# Designing a minibinder against an XRE-family transcriptional regulator

The target is a transcriptional regulator with an XRE-family HTH domain from Mucilaginibacter sp. SG538B.

Target sequence: MGARKKAKPVTETEKEYFKRMGARLKFYRLLRGYTNYEAFANEFDFPRSTYGKYERGANITLLTLNRILKALEVEYDEFHSGLNSDSSD

Starting binder: QNEIERIMREFRRILRRLRSRRLRRRIRKFIRRIEEEAKKITSEKELEELIEELREMLEAAEEFAAASQ

Here is the predicted structure of the unmutated complex.
């Protein structure tokens, strides 16, 4: 068990990144045909309220993200394409 | 009505700029499904819900297209 460190404050750029990730999760969920996020979470055994937070931009662990991407049938590289770029044009 | 058609045109524009063939195929299947579902909608409330969902999807798709330069 490692020593616990205080989390650094989340910057505005980091908040925008998490929001983009959440929006992508929603996008792929809808593409998969689940119009209700609670139905999706229940089908794939994610806690409903926690999954809802991820779509709204909550921080997500890499392990949890990988599990969600498998349920969405999305490749890791496809999902992350362009998340690190802020070029809107 | 016309709003769905406008949104579908925007999806088709985005589709041509995406590099991922898998994503393009998924979006084409999505477009076909929406066009079929729209024919079945008789409720104004259901139609507005569909339009709002499509707008959210369009925003996410535009983000993908911008990143896929």
């Amino acid at each position: 068990m490692g020593a616990r460190k205080k989390a650094k404050p989340v910057t505005e750029t980091e908040k925008e990144y998490f929001k983009r990730m959440g929006a992508r999760l929603k996008f792929y969920r809808l593409l998969r045909g689940y119009t209700n996020y609670e139905a999706f979470a229940n089908e794939f055994d994610f806690p409903r309220s926690t999954y809802g937070k991820y779509e709204r931009g909550a921080n997500i662990t890499l392990l949890t993200l990988n599990r969600i991407l498998k349920a969405l049938e999305v490749e890791y590289d496809e999902f992350h394409s362009g998340l690190n770029s802020d070029s809107s044009d | 009505q016309n709003e769905i058609e406008r949104i579908m045109r925007e999806f088709r524009r985005i589709l041509r700029r995406l590099r991922s063939r898998r994503l393009r195929r998924r979006i084409r299947k999505f477009i076909r499904r929406i066009e079929e579902e729209a024919k079945k909608i008789t409720s104004e409330k259901e139609l507005e819900e569909l339009i709002e969902e499509l707008r959210e999807m369009l925003e996410a798709a535009e983000e993908f297209a911008a990143a896929s330069q």

All structures and outcomes here are computed predictions, not measurements from an assay.

## 1. p.Met57Phe/p.Phe64Thr/p.Ala67Asn/p.Gln69Tyr

The starting binder is the first template, the best design so far. On its helix 3, Met57 contacts target Phe27, Leu30 and Leu31, Phe64 meets target Arg24, Phe27 and Tyr28, and Ala67 touches target Gly82. Its loop residue Gln69 has no steady partner. What happens when all four change?

Prediction: The mutations are predicted to destabilize the complex, so the template stays. No reliable pose emerges. Disturbed packing around target Phe27 is plausible, but no single mutation can be blamed.

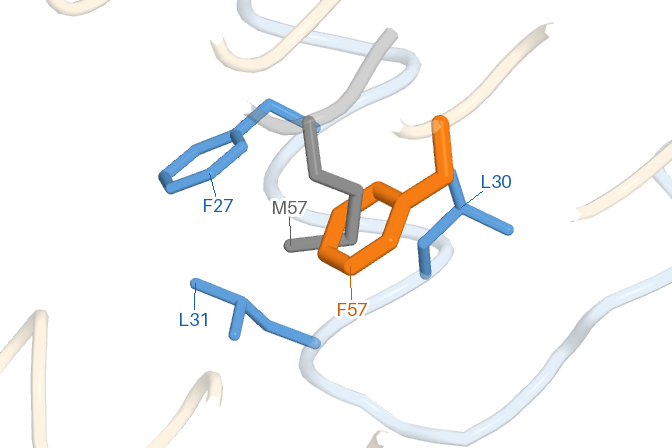
Binder p.Met57Phe (old side chain gray, new orange) beside target Phe27, Leu30 and Leu31 (blue). The close-ups each come from a single predicted structure, whose polar contacts are dashed; some don't hold up in repeat predictions, and the text doesn't count them.

## 2. p.Ile27Val

Binder Ile27, on helix 2, rests against target Phe27 and Leu31. Does removing one carbon matter?

Prediction: Predicted affinity is essentially unchanged, and isoleucine stays. Valine only grazes both residues, suggesting some tolerance for looser packing.

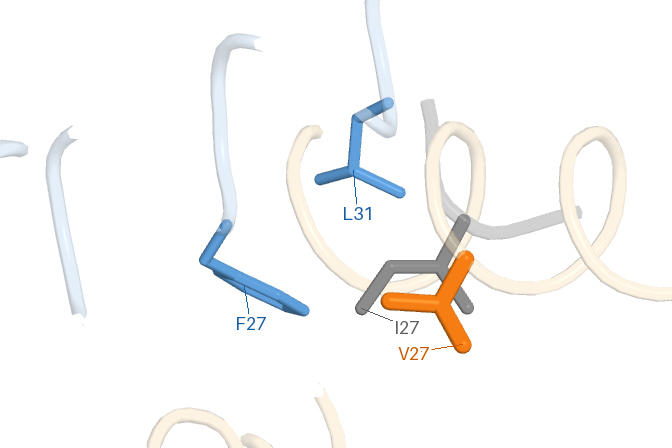
Binder p.Ile27Val with target Phe27 and Leu31.

## 3. p.Glu37Arg

Binder Glu37, on helix 2, makes no lasting target contact. What does reversing its charge do?

Prediction: The mutation is expected to enhance affinity and enters the template. Arginine brushes target Thr35, which binder Glu53 now also contacts, and binder Arg22 gains a salt bridge to target Asp77. With so little direct contact, the benefit may be indirect.

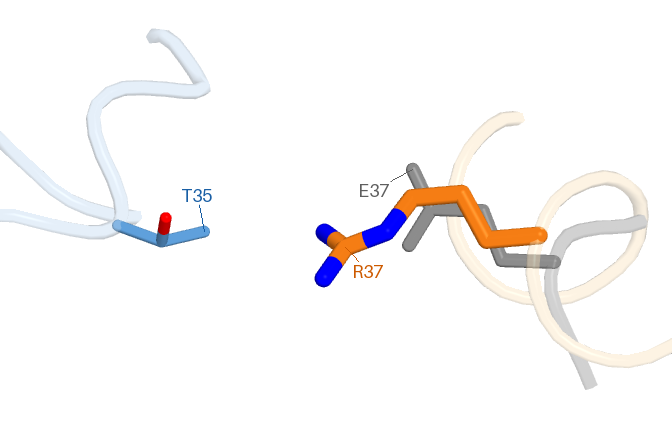
Binder p.Glu37Arg near target Thr35.

## 4. p.Ala61Ser

Binder Ala61, on helix 3, lies against target Phe27. How does an added hydroxyl fare?

Prediction: Predicted binding is about the same, so alanine remains. Serine touches the ring only lightly and is probably small enough to be accommodated.

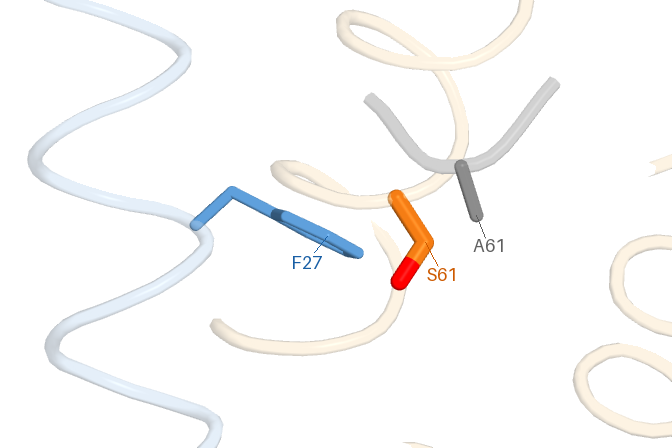
Binder p.Ala61Ser beside target Phe27.

## 5. p.Leu23His/p.Arg37Ser/p.Glu56Asn/p.Ala61Met

On binder helix 2, Leu23 contacts target Phe27 and Tyr28, and Arg37 skims target Thr35. On binder helix 3, Glu56 grazes target Lys26, and Ala61 meets target Phe27. What follows from replacing them together?

Prediction: Predicted affinity is much lower, and the template stands. The binder cannot be placed with confidence. Polar histidine and bulky methionine might both disrupt packing at target Phe27, but the four effects cannot be separated.

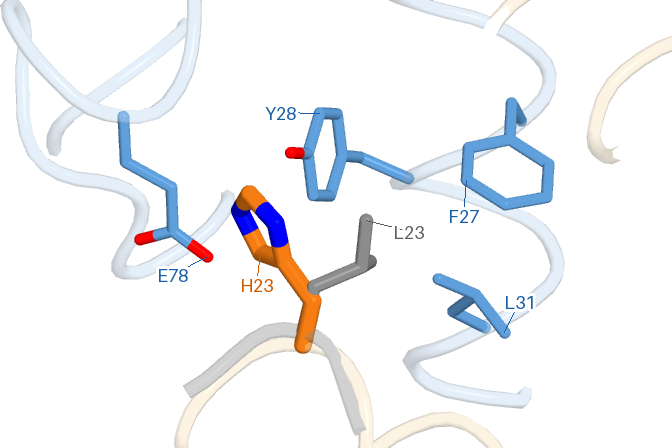
Binder p.Leu23His, overlaid on the template's pose, with target Phe27, Tyr28, Leu31 and Glu78.

## 6. p.Ala60Gln

Binder Ala60, on helix 3, touches target Phe27. What does a longer, polar side chain do here?

Prediction: Glutamine is predicted to stabilize the complex greatly and is carried forward. It keeps the Phe27 contact, reaches target Ala23 and hydrogen bonds to target Arg24. Its carbon stem probably supplies packing while its amide suits the arginine. Elsewhere, binder Arg26 gains a hydrogen bond to the target Leu72 backbone, while binder Arg22 and Arg26 lose salt bridges to target Asp77 and Glu78, respectively.

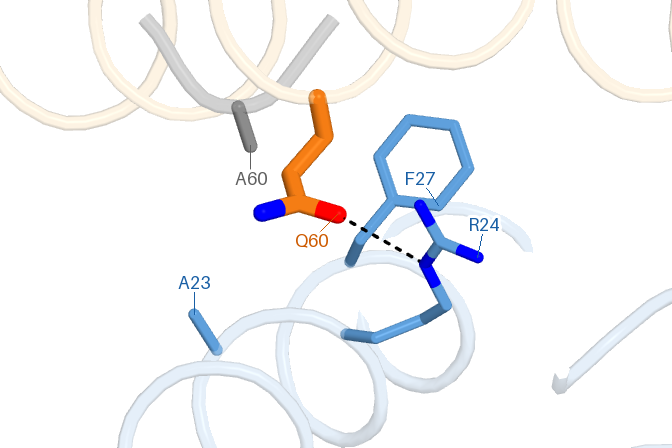
Binder p.Ala60Gln with target Ala23, Arg24 and Phe27.

## 7. p.Glu56Asp

Binder Glu56, on helix 3, forms a salt bridge with target Lys26. What if the acid is shortened?

Prediction: Little change in affinity is expected, and glutamate is retained. Aspartate has no steady target contact, which suggests the bridge contributes little.

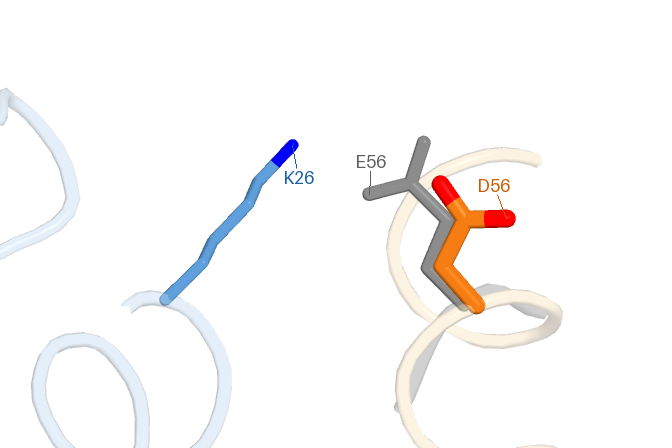
Binder p.Glu56Asp near target Lys26.

## 8. p.Phe64Ile

Binder Phe64, on helix 3, lies against target Arg24, Phe27 and Tyr28. How does a branched aliphatic residue compare?

Prediction: Predicted binding is stronger, making this design the template. Isoleucine still contacts target Arg24 and Phe27 but leaves Tyr28. A smaller hydrophobic group may fit more comfortably, though the contacts alone do not explain the gain.

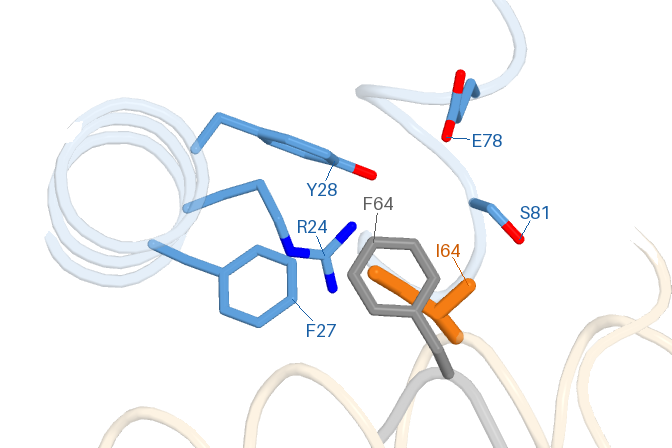
Binder p.Phe64Ile with target Arg24, Phe27, Tyr28, Glu78 and Ser81.

## 9. p.Ile64Asp

Binder Ile64 now sits against target Arg24 and Phe27. What does an acid do in its place?

Prediction: Aspartate is expected to reduce affinity, so isoleucine stays. The acid forms a salt bridge with target Arg24 but gives up the Phe27 contact. Binder Glu63 loses its own bridge to that arginine, and binder Arg26 loses its bond to target Leu72. Hydrophobic packing seems worth more here than a relocated charge pair.

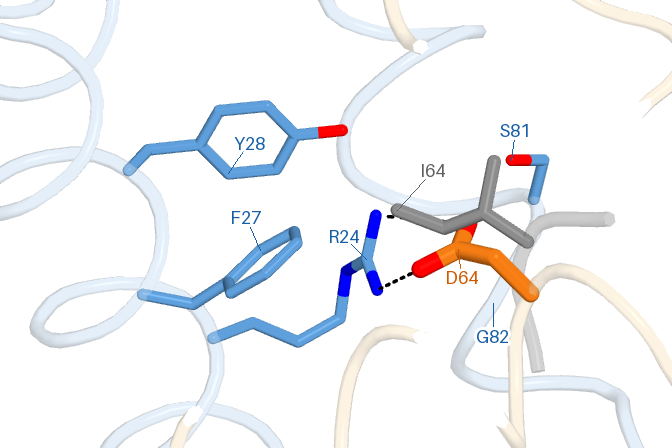
Binder p.Ile64Asp with target Arg24, Phe27, Tyr28, Ser81 and Gly82.

## 10. p.Arg26Ile

Binder Arg26, on helix 2, hydrogen bonds to the backbone of target Leu72 and Glu73, close to the like charge of target Arg32. What does a nonpolar replacement do?

Prediction: Predicted binding is weaker, and the template keeps arginine. Isoleucine contacts target Leu31, but its side chain cannot hydrogen bond. Binder Arg33 also loses its bond to the target Leu30 backbone. These bonds probably outweigh any repulsion the arginine experiences.

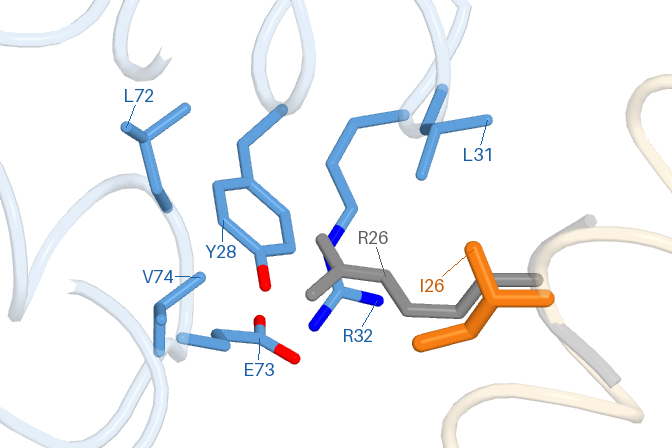
Binder p.Arg26Ile with target Leu31, Arg32, Leu72 and Glu73.

## 11. p.Glu53Gln

Binder Glu53, on helix 3, leans on target Leu30. Does its charge matter?

Prediction: Predicted affinity holds about level, leaving the template unchanged. Glutamine makes the same contact, so the charge appears dispensable.

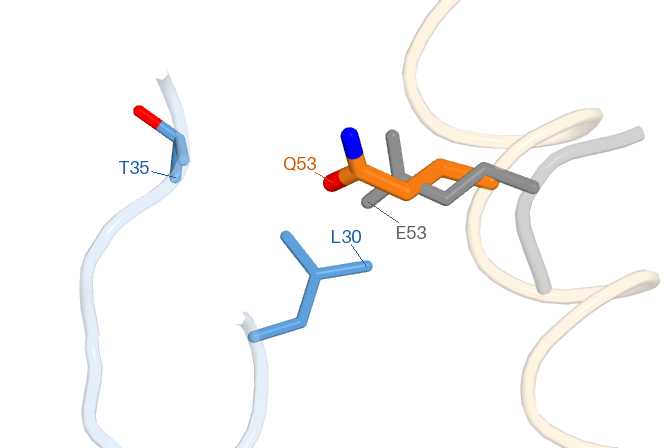
Binder p.Glu53Gln near target Leu30 and Thr35.

## 12. p.Arg26His/p.Ile27Val/p.Ala61Leu/p.Ala67Leu

Binder Arg26 bonds to the backbone of target Leu72 and Glu73, and binder Ile27 contacts target Leu31. On binder helix 3, Ala61 meets target Phe27, and Ala67 skims target Ser81 and Gly82. How does this combination fare?

Prediction: Predicted affinity is lower, and the design is set aside. Histidine lies against target Leu31 and Arg32, while binder Val27, Leu61 and Leu67 contact target Leu31, Phe27 and Gly82, respectively. Hydrogen bonds from binder positions 26 and 33 to the target backbone vanish, as in design 10. That is a likely cause, though it is not isolated here.

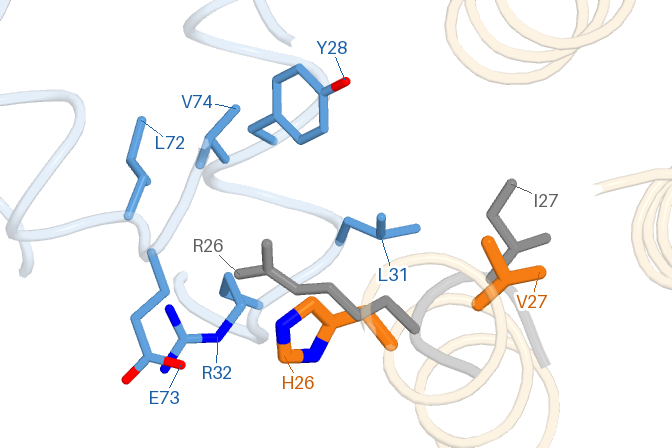
Binder p.Arg26His/p.Ile27Val with target Leu31, Arg32, Leu72 and Glu73.

## 13. p.Met57Val

Binder Met57, on helix 3, spans target Phe27, Leu30 and Leu31. What happens with a shorter hydrophobic residue?

Prediction: The complex is predicted to be about as stable, and the template stays. Valine loses only the Leu31 contact. Binder Arg33 now touches target Gly33 and binder Arg37 hydrogen bonds to target Thr35, perhaps compensating.

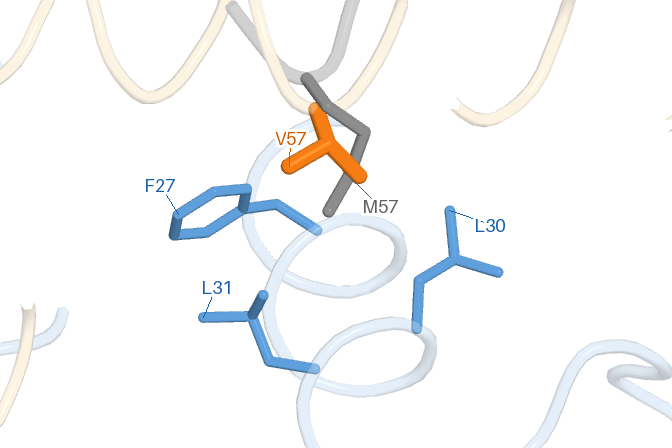
Binder p.Met57Val beside target Phe27, Leu30 and Leu31.

## 14. p.Ile7Val/p.Phe30Tyr/p.Ile34Ala/p.Met57Val

Binder Ile7 (helix 1) and Ile34 (helix 2) have no steady target partners. Binder Phe30 (helix 2) and Met57 both contact target Leu30 and Leu31, and the methionine also meets target Phe27. What is the joint effect?

Prediction: Together the mutations are predicted to stabilize the complex, and all four enter the template. Binder Tyr30 keeps both leucine contacts, Val57 touches only target Phe27, and binder Ile27 regains that ring. Binder Val7 and Ala34 still lack steady contacts. Since p.Met57Val alone is neutral, the gain presumably involves the other mutations, perhaps through repacking of the helices, but none can be credited individually.

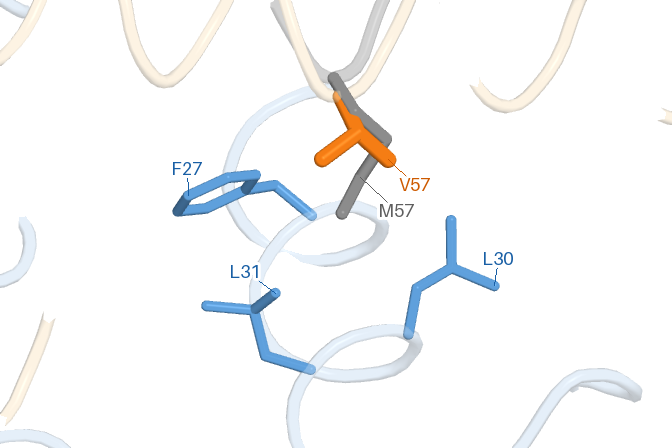
Binder p.Met57Val in this combination, with target Phe27, Leu30 and Leu31.

## 15. p.Glu53Asp

Binder Glu53 still rests on target Leu30. Does its length matter?

Prediction: Predicted binding is comparable, so glutamate stays. Aspartate keeps that contact and adds a salt bridge to target Lys26. As in design 7, pairing with this lysine seems to count for little.

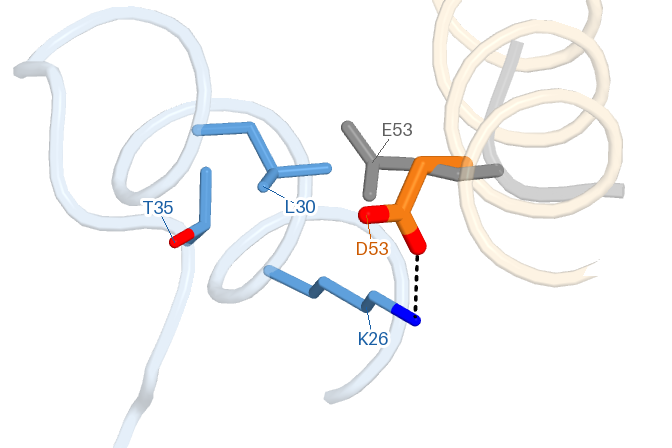
Binder p.Glu53Asp with target Lys26, Leu30 and Thr35.

## 16. p.Glu56Arg

Binder Glu56 pairs with target Lys26. What follows from making it positive?

Prediction: No appreciable shift in affinity is expected, and the template is kept. The salt bridge gives way to neighboring like charges. Water may screen these flexible side chains, muting both attraction and repulsion.

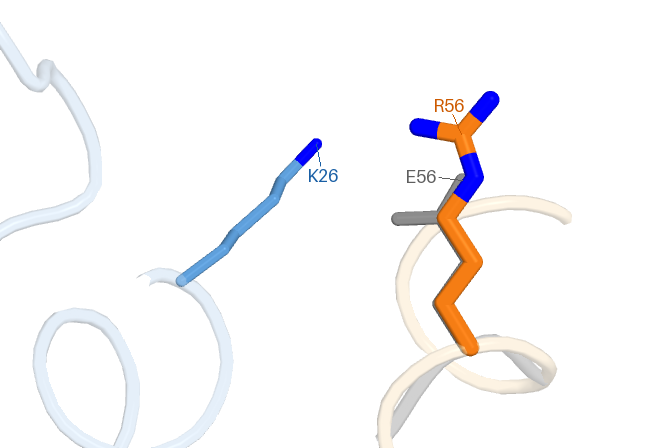
Binder p.Glu56Arg near target Lys26.

## 17. p.Leu23Tyr

Binder Leu23, on helix 2, contacts target Phe27. How does a larger, hydroxyl-bearing ring fare?

Prediction: Tyrosine is predicted to destabilize the complex, so leucine remains. The new residue contacts target Tyr28 and Glu78, hydrogen bonding to the former and to the latter's backbone. Binder positions 23 and 27 both lose target Phe27, however, and binder Arg26 trades its bond to target Leu72 for a salt bridge with target Glu78. The new contacts apparently cannot repay these losses.

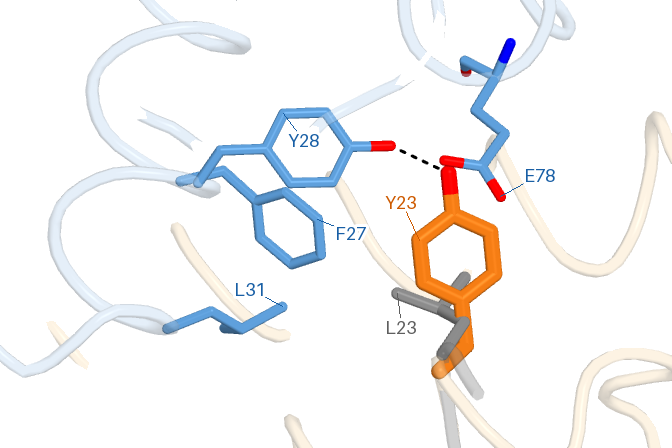
Binder p.Leu23Tyr with target Phe27, Tyr28, Leu31 and Glu78.

## What the predictions favor

Design 14 is the best overall, with much stronger predicted binding than the start. It carries p.Ile7Val/p.Phe30Tyr/p.Ile34Ala/p.Glu37Arg/p.Met57Val/p.Ala60Gln/p.Phe64Ile.

Final binder: QNEIERVMREFRRILRRLRSRRLRRRIRKYIRRAEERAKKITSEKELEELIEELREVLEQAEEIAAASQ

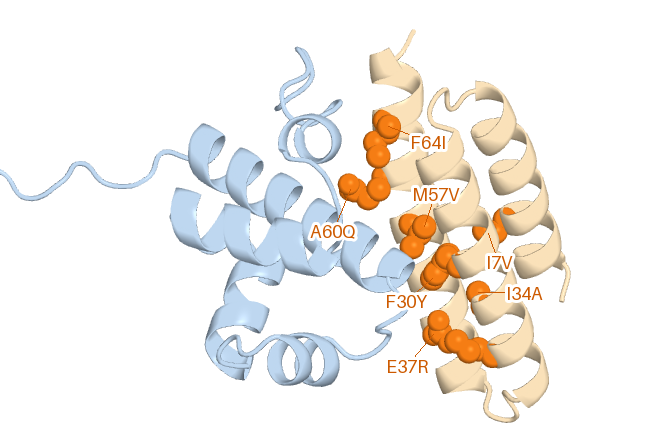
The final complex, with the target pale blue, the binder pale orange and side chains that differ from the start as orange spheres.

The predictions favor covering target Phe27, Leu30 and Leu31 with hydrophobic side chains from binder helices 2 and 3: aliphatic residues at 23, 27, 57 and 64, and an aromatic ring at 30. Around this patch, they favor binder Gln60, which packs while hydrogen bonding to target Arg24, and binder Arg26, which reaches the backbone of target Leu72 and Glu73. Arginine is preferred to glutamate at binder position 37. Binder Arg22, Arg33 and Glu63 add polar contacts whose individual worth is untested.

Charge pairing with target Lys26 from binder positions 53 and 56 makes little predicted difference. The changes to avoid in the binder are an acid at 64, tyrosine at 23 and loss of arginine at 26, each of which gains contacts at the expense of packing on target Phe27 or hydrogen bonds to the target backbone.